Researcher: The target is a CYTH domain-containing protein from unclassified Elusimicrobiota, with this sequence: MNNFISNDVSLDVLDTESVLEVTSKNVLGFKKRFKFFNAHFEYKNFLGRKRKVYYSLIEKIYYDKNKIKIKLYGKMFAITLCGVENSGENYEKLKKLTGF

The starting nanobody, numbered sequentially along its chain, is: QVQLQESGGGLVQPGGSLRLSCIASGRIPSEYVVGWFRQVPGKERTFVSGILWLDDSTYYVNSVKGRFTISRDRAKNTVYLQMNSLKPEDTAVYYCAAVNPDTDFRYWGQGTQVTVSS

This is the structural model for those sequences.
Amino acid sequence: MNNFISNDVSLDVLDTESVLEVTSKNVLGFKKRFKFFNAHFEYKNFLGRKRKVYYSLIEKIYYDKNKIKIKLYGKMFAITLCGVENSGENYEKLKKLTGF
Amino acid sequence: QVQLQESGGGLVQPGGSLRLSCIASGRIPSEYVVGWFRQVPGKERTFVSGILWLDDSTYYVNSVKGRFTISRDRAKNTVYLQMNSLKPEDTAVYYCAAVNPDTDFRYWGQGTQVTVSS
């Protein structure tokens, strides 16, 4: 590769590809995909609208009763990821990625 | 604070009909879904049908589509579930719920038994 180092600059398309994806079920039983990038995560809310949440807006991430919970500043209730395969392992990966 | 009160459960033969009612007290945020979950002993509560408070969009689990109809009376702050062509598999305790689909927060009613048996 003639320009391997310069083209392999760690600007991996700066948050254009997800680093971690987690599938959960919402309270209605529908699958939701959460895509975690270097500085934000994305998901579709119940109304089908894409939401983008920067990690700077996260107050805390915690694990409760096999659910991953993401509490945002200024919100009363946490975004809750239920029914995640290997939820404890994915929780630890999420903490490492986000620095929480 | 939201309080929910169900009524209309009972015993019915297969193929019969029931109408459940849920009266809500308190203000329900527009982003909430209000509707029905059901539970058989030993299992988790599962979604049946709901109506989005914002625009009256309706939602159904596949097993009840075409048989159950959810509706809302805004003047009475009441949600109805018309259950037609009832099957033994529909036997459960039916709970009215007001839920935020993106969080774990929910208000629950006390439940009403529906039994479909000959």
């Amino acid at each position: 590769m003639n320009n391997f180092i310069s083209n392999d600059v760690s600007l991996d398309v700066l948050d254009t590809e997800s680093v971690l994806e987690v599938t959960s079920k919402n309270v209605l039983g529908f699958k939701k995909r959460f895509k975690f990038f270097n500085a934000h995560f994305e998901y579709k809310n119940f109304l089908g609208r894409k939401r983008k949440v920067y990690y700077s807006l996260i107050e805390k991430i915690y694990y409760d009763k096999n659910k991953i919970k993401i509490k945002l500043y200024g919100k009363m209730f946490a975004i809750t990821l239920c029914g995640v395969e290997n939820s404890g392992e994915n929780y630890e990966k999420l903490k490492k990625l986000t620095g929480f | 604070q939201v309080q929910l009160q169900e009524s209309g459960g009972g015993l019915v033969q297969p193929g019969g009909s029931l109408r459940l009612s849920c009266i809500a007290s308190g203000r329900i945020p527009s982003e909430y879904v209000v509707g029905w979950f059901r539970q058989v002993p030993g299992k988790e509560r599962t979604f049946v049908s709901g109506i989005l408070w914002l625009d009256d969009s309706t939602y159904y689990v596949n097993s009840v589509k075409g048989r159950f109809t959810i509706s809302r009376d805004r003047a009475k702050n009441t949600v109805y579930l018309q259950m037609n062509s009832l099957k033994p598999e529909d036997t459960a305790v039916y709970y009215c719920a007001a839920v935020n689909p993106d969080t774990d927060f929910r208000y629950w009613g006390q439940g009403t038994q529906v039994t479909v048996s000959s």

Modeller: All structures here are computed, and every statement about binding comes from a predicted interface score rather than a measurement.

Researcher: What does the mutation P101Q in CDR3 do?

Modeller: It scores below the starting design, which remains our reference. The binder's Pro101 lies against the target's Phe46, whereas the glutamine candidate cannot be placed with confidence. Proline offers a compact nonpolar surface and restricts the backbone, so a flexible, polar side chain may give up both advantages.

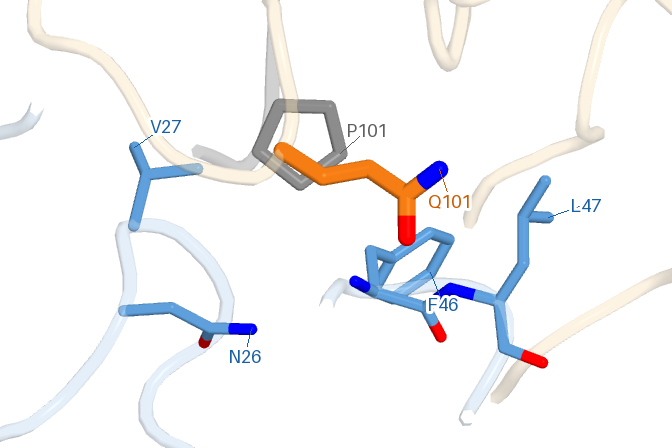
P101Q laid onto the earlier pose near target Asn26, Val27, Phe46 and Leu47, with the old side chain gray, the new one orange and target residues blue. Throughout, dashed lines are the polar contacts of just the one model drawn; the text follows the consensus of the predictions, so the two can differ.

Researcher: And F105L, further along that loop?

Modeller: That is predicted to weaken binding. The binder's Phe105 rests against Phe77 in a target loop, and with leucine no reliable pose emerges. Leucine is still hydrophobic, but may lack the reach or flat surface to cover that ring.

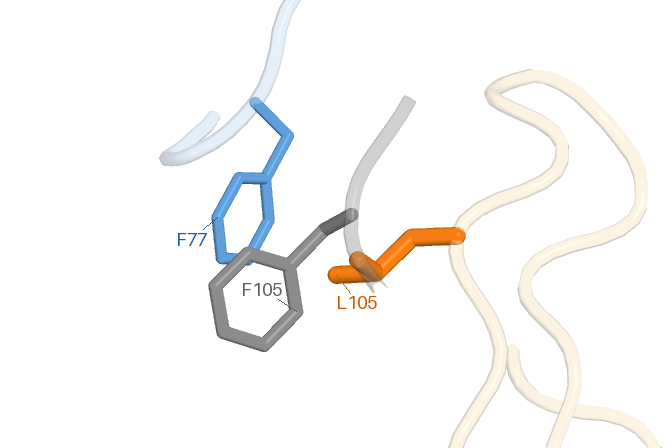
F105L beside the target's Phe77.

Researcher: How does V33P in CDR1 fare?

Modeller: It is computed to be unfavorable. The binder's Val33 also touches the target's Phe46, and the proline version has no dependable placement. Proline removes a backbone NH and limits backbone angles, which could distort this end of CDR1.

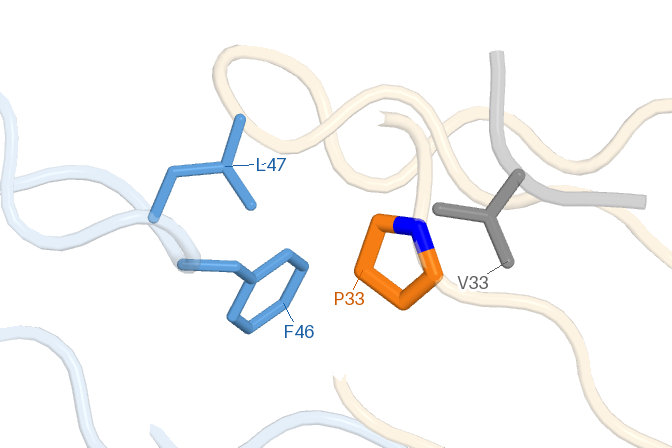
V33P with target residues Phe46 and Leu47.

Researcher: Suppose P101T and F105E are made together in CDR3.

Modeller: The pair scores below the reference. The original residues meet the target's Phe46 and Phe77, respectively, and the candidate's position is uncertain. A hydroxyl and a negative charge seem poor partners for those rings, though their effects cannot be separated.

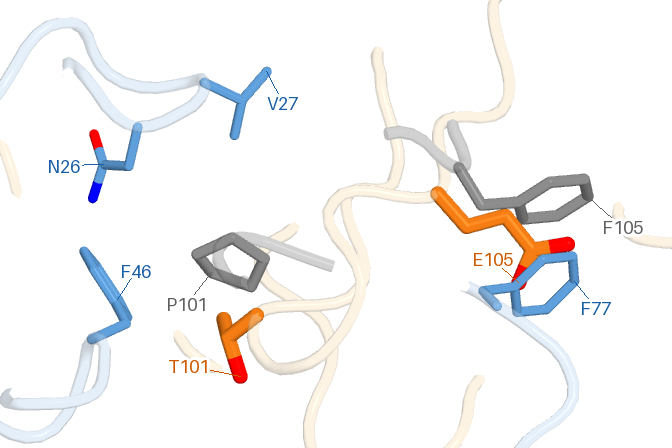
P101T and F105E laid onto the earlier pose, near target Asn26, Val27, Phe46 and Phe77.

Researcher: What about Y59F in CDR2?

Modeller: This mutation is predicted to strengthen binding, and the candidate becomes the reference. The binder's Tyr59 contacts the target's Phe46, while Phe59 keeps that contact and also reaches the target's Phe30. Only a hydroxyl is removed, which plausibly lets the ring settle into a nonpolar patch without burying a polar group.

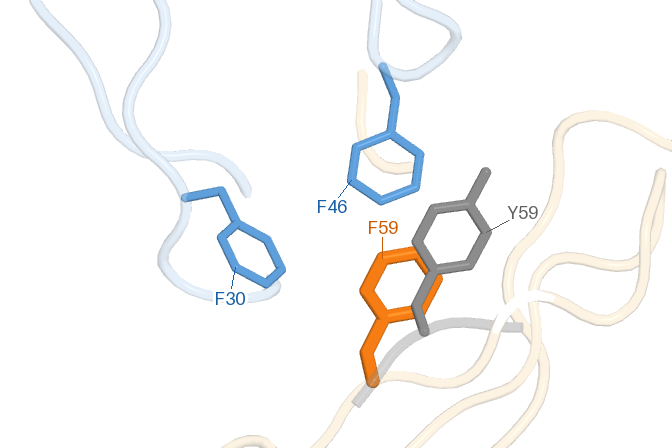
Y59F next to the target's Phe30 and Phe46.

Researcher: On that background, what happens with Y32D in CDR1 and F105R in CDR3?

Modeller: Together they score above the reference, so both are carried forward. Binder position 32 makes no consistent target contact as either tyrosine or aspartate. Arg105 takes over the contact with the target's Phe77, and the binder's Asp102 now also presses against the target's Phe46. Arginine's flat, charged tip can lie over an aromatic ring in a cation–π interaction, but this candidate alone cannot assign the gain to either mutation.

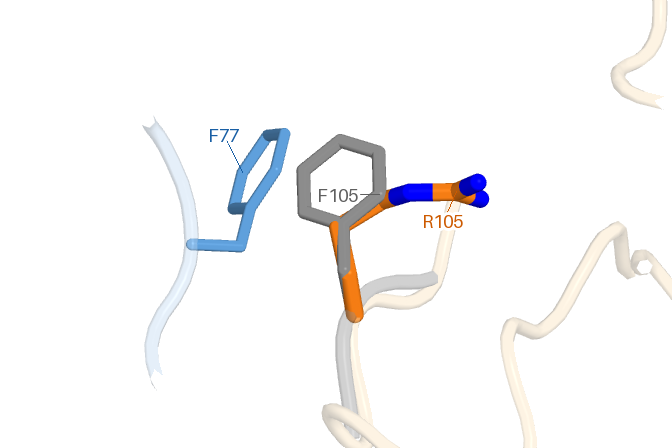
F105R beside the target's Phe77.

Researcher: Then what does R105T do?

Modeller: It is computed to be strongly unfavorable. The binder's Arg105 lies along the target's Phe77, and threonine leaves the complex without a trustworthy pose. A short, branched, uncharged side chain probably cannot engage the ring in the same way.

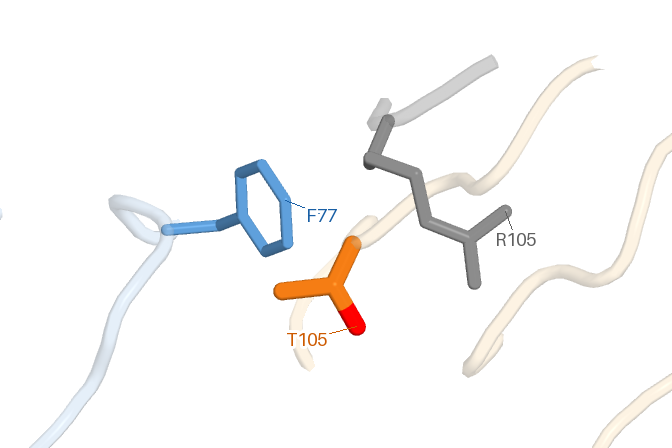
R105T with the target's Phe77.

Researcher: How about D102S with R106Q, both in CDR3?

Modeller: That candidate scores far below the reference. The binder's Asp102 forms a salt bridge with the target's Lys32, touches its Asn45 and Phe46, and hydrogen bonds to the Phe46 backbone, while its own backbone pairs with that of target Thr80. The binder's Arg106 contacts target Val27 but sits near the like charge of target Lys67. After the mutations, no pose is convincing. Glutamine should relieve that repulsion, while serine cannot form the salt bridge, but the blame cannot be apportioned.

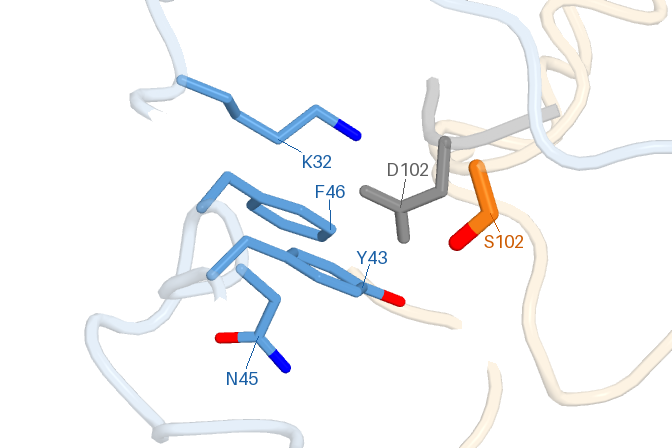
D102S among target residues Lys32, Tyr43, Asn45 and Phe46.

Researcher: And the CDR2 combination of L52F and F59M?

Modeller: Binding is predicted to weaken sharply. The binder's Leu52 sits against target Phe46 and Leu47, and its Phe59 against target Phe30 and Phe46. The candidate cannot be docked reliably. Both replacements are hydrophobic, which suggests that shape matters here too: the added ring might crowd the patch, or methionine might cover it less well.

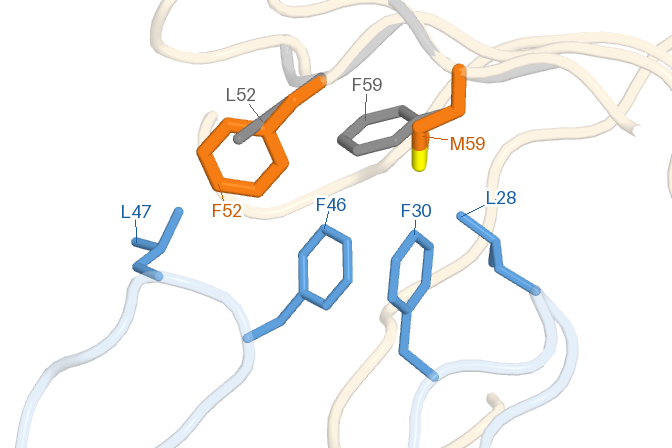
L52F and F59M laid onto the earlier pose, with target Leu28, Phe30, Phe46 and Leu47.

Researcher: What is the outcome for D102Y alone?

Modeller: It falls far below the reference, and its placement is unresolved. Tyrosine removes the carboxylate that pairs with the target's Lys32 and puts a bulky ring where a short side chain hydrogen bonds to the target backbone. This single mutation shows that binder position 102 is sensitive, though charge and size change together.

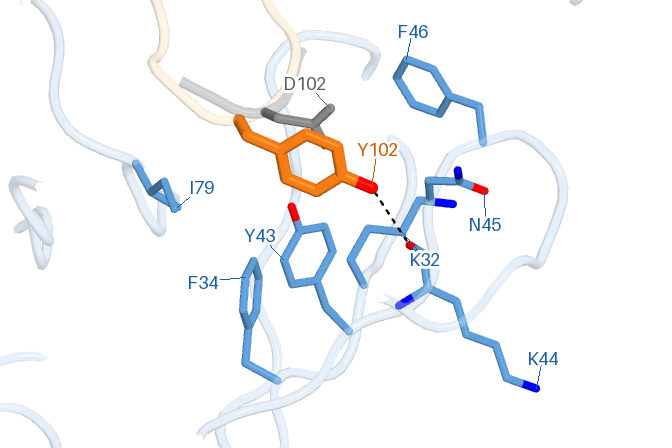
D102Y with target Lys32, Phe34, Tyr43, Lys44, Asn45, Phe46 and Ile79.

Researcher: What about its neighbor, with P101L?

Modeller: The computed effect is strongly unfavorable. In the reference, the binder's Pro101 touches target Phe46 and its backbone hydrogen bonds to target Lys32. Leucine gives no credible pose. Since both glutamine and leucine score below proline, its compact ring and backbone constraint seem more important than nonpolar character alone.

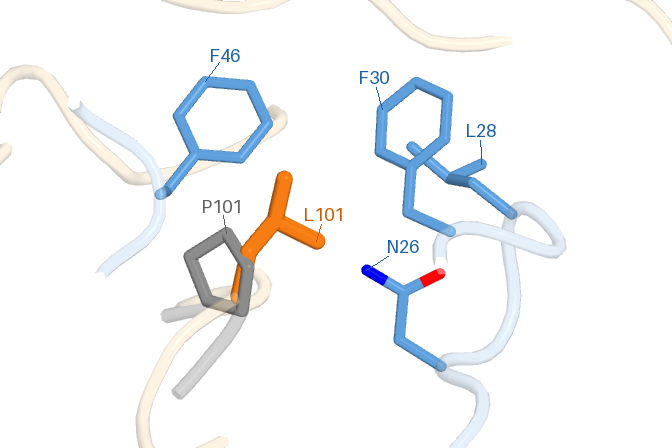
P101L near the target's Asn26, Leu28, Phe30 and Phe46.

Researcher: How does W53G in CDR2 compare?

Modeller: It scores above the reference and takes its place. Neither tryptophan nor glycine at this position holds a steady target contact, and the differences appear in CDR3. The binder's Pro101 gains contact with target Asn26, its Thr103 with target Ile79, and its Asp104 with target Lys69. Meanwhile, Thr103 loses a backbone hydrogen bond to target Thr80, and Asp104 loses its contact with Thr80 and a salt bridge to target Lys67. Removing the bulky ring may let the loops resettle, but these exchanges do not clearly explain the gain.

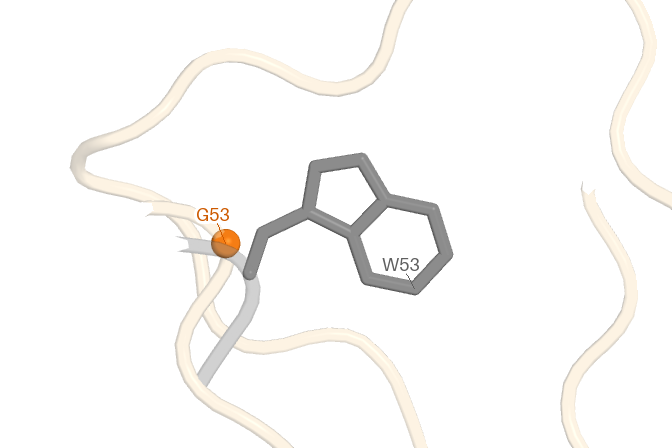
W53G, with no target residue close enough to be drawn.

Researcher: What does the charge reversal E31K in CDR1 do?

Modeller: It is predicted to weaken binding greatly. The binder's Glu31 only grazes the target's Leu47, yet the lysine candidate has no well-defined pose. So faint a contact does not explain the result. The target is rich in lysine, so longer-range repulsion is one possibility.

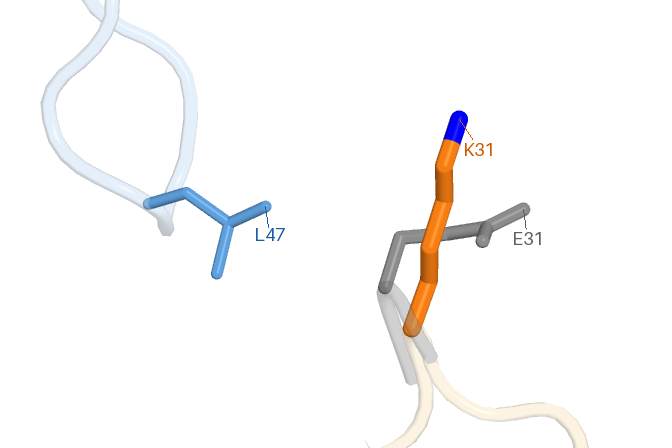
E31K beside the target's Leu47.

Researcher: And R105F, which restores the starting residue?

Modeller: This scores far below the reference. Phenylalanine contacts the target's Phe77 just as arginine does, while the binder's Asp104 loses its close packing with target Lys69. Here position 105 changes alone, so arginine is preferred in this background. Touching Phe77 is evidently insufficient, and the cation–π interaction or an effect on the adjoining loop could make the difference.

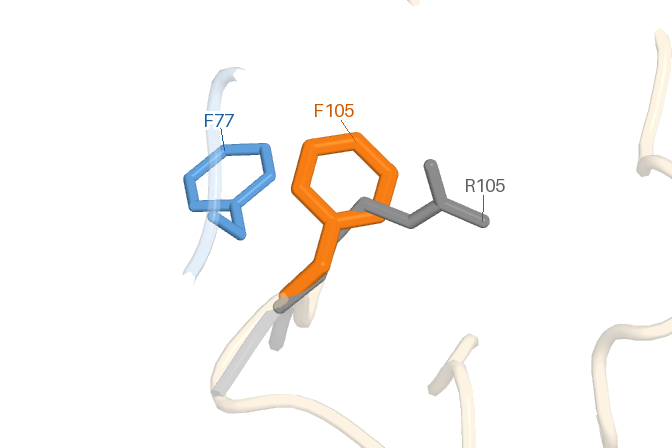
R105F against the target's Phe77.

Researcher: What if CDR3 takes both P101W and D102W?

Modeller: The combination is computed to be highly unfavorable. Trp101 keeps proline's contacts with target Asn26, Leu28 and Phe46, and adds target Phe30 and Lys32. Trp102 touches the target's Lys32, Phe34, Tyr43 and Asn45 and keeps the backbone pairing with Thr80, but the salt bridge and the hydrogen bond to the Phe46 backbone disappear.

Elsewhere, binder Glu31 and Leu54 reach target Phe46, and binder Asp104 regains its salt bridge to target Lys67. However, binder Val33 and Phe59 lose Phe46, and binder Leu52 loses target Leu47. The large rings appear to gain contacts at the expense of the existing fit.

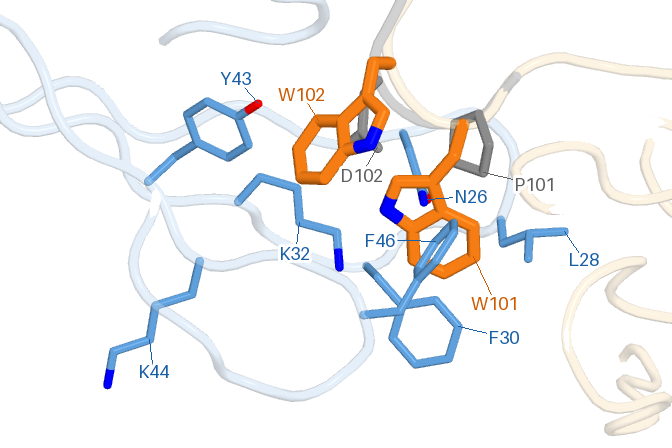
D102W and P101W among target Asn26, Leu28, Phe30, Lys32, Tyr43, Lys44 and Phe46.

Researcher: How do L52A in CDR2 and V99I in CDR3 fare together?

Modeller: They score well below the reference, by a large margin. The binder's Leu52 covers target Phe46 and Leu47, and its Val99 meets target Val27. The candidate's binding mode is uncertain. Alanine could leave a gap and isoleucine could crowd its neighbors, but neither mutation is isolated.

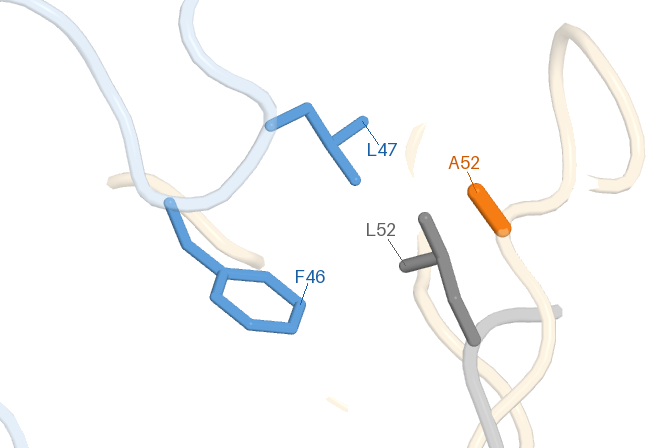
L52A with the target's Phe46 and Leu47.

Researcher: What about V34M in CDR1?

Modeller: Predicted binding weakens a great deal. Neither residue has a persistent target contact, so the contacts offer no explanation. This position usually points into a nanobody's core, where a longer side chain might shift the loops above it.

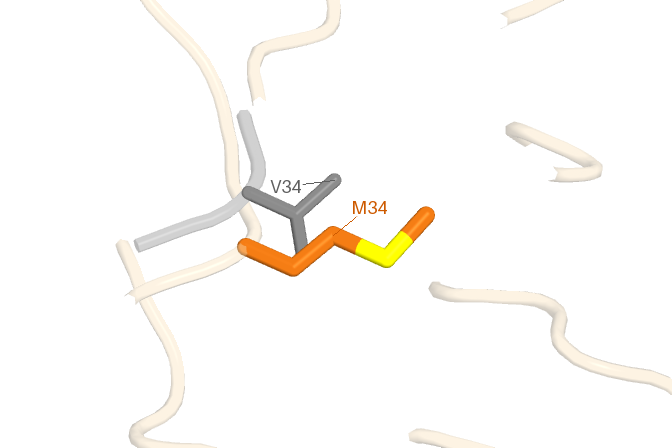
V34M, with no target residue near enough to be drawn.

Researcher: And R105Y?

Modeller: It is computed to be unfavorable, so arginine stays. Tyrosine still meets the target's Phe77, but the adjoining loop changes partners. The binder's Asp104 loses its packing and salt bridge with target Lys69, engaging target Lys67 and Thr80 instead. The binder's Thr103 trades contact with target Ile79 for a backbone hydrogen bond to Thr80. Both aromatic replacements disturb the Lys69 contact, suggesting that arginine helps position this stretch of CDR3.

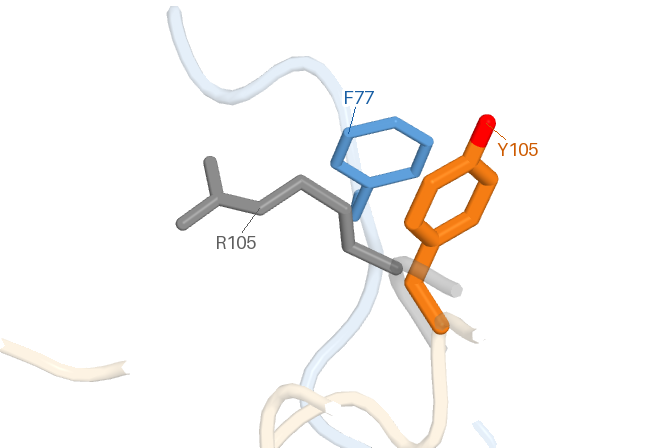
R105Y beside the target's Phe77.

Researcher: Which design is best overall?

Modeller: The one carrying Y32D, W53G, Y59F and F105R. It scores far above the start, and its predicted interface is moderately confident. Its sequence is: QVQLQESGGGLVQPGGSLRLSCIASGRIPSEDVVGWFRQVPGKERTFVSGILGLDDSTFYVNSVKGRFTISRDRAKNTVYLQMNSLKPEDTAVYYCAAVNPDTDRRYWGQGTQVTVSS

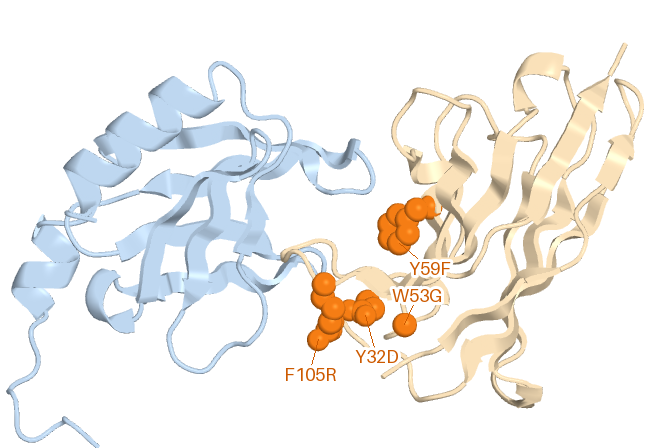
The whole final complex, with the target pale blue, the binder pale orange and side chains that differ from the start as orange spheres.

Researcher: So what does this target want from a binder?

Modeller: The predictions favor closely fitted nonpolar side chains around the target's Phe46. The binder's Val33, Leu52, Phe59 and Pro101 all meet that ring, with phenylalanine preferred over tyrosine at 59 and proline over the alternatives tried at 101. Nearby, binder Leu54 covers target Leu47, framework Phe47 meets target Leu28, and framework Phe37 joins Val99 and Arg106 against target Val27.

They also favor specific polar partners in CDR3: a short acidic residue at 102 for the target's Lys32 and Phe46 backbone, and arginine at 105 for its Phe77. Between them, binder Asp104 pairs with target Lys69, while Thr103 and Asp104 follow the target's stretch from Phe77 to Thr80.

The changes to avoid, by these predictions, are bulky residues at binder positions 101 and 102, short or aromatic replacements for Arg105, proline at 33 and lysine at 31. Positions without steady target contact matter too, with glycine favored over tryptophan at 53 and valine over methionine at 34.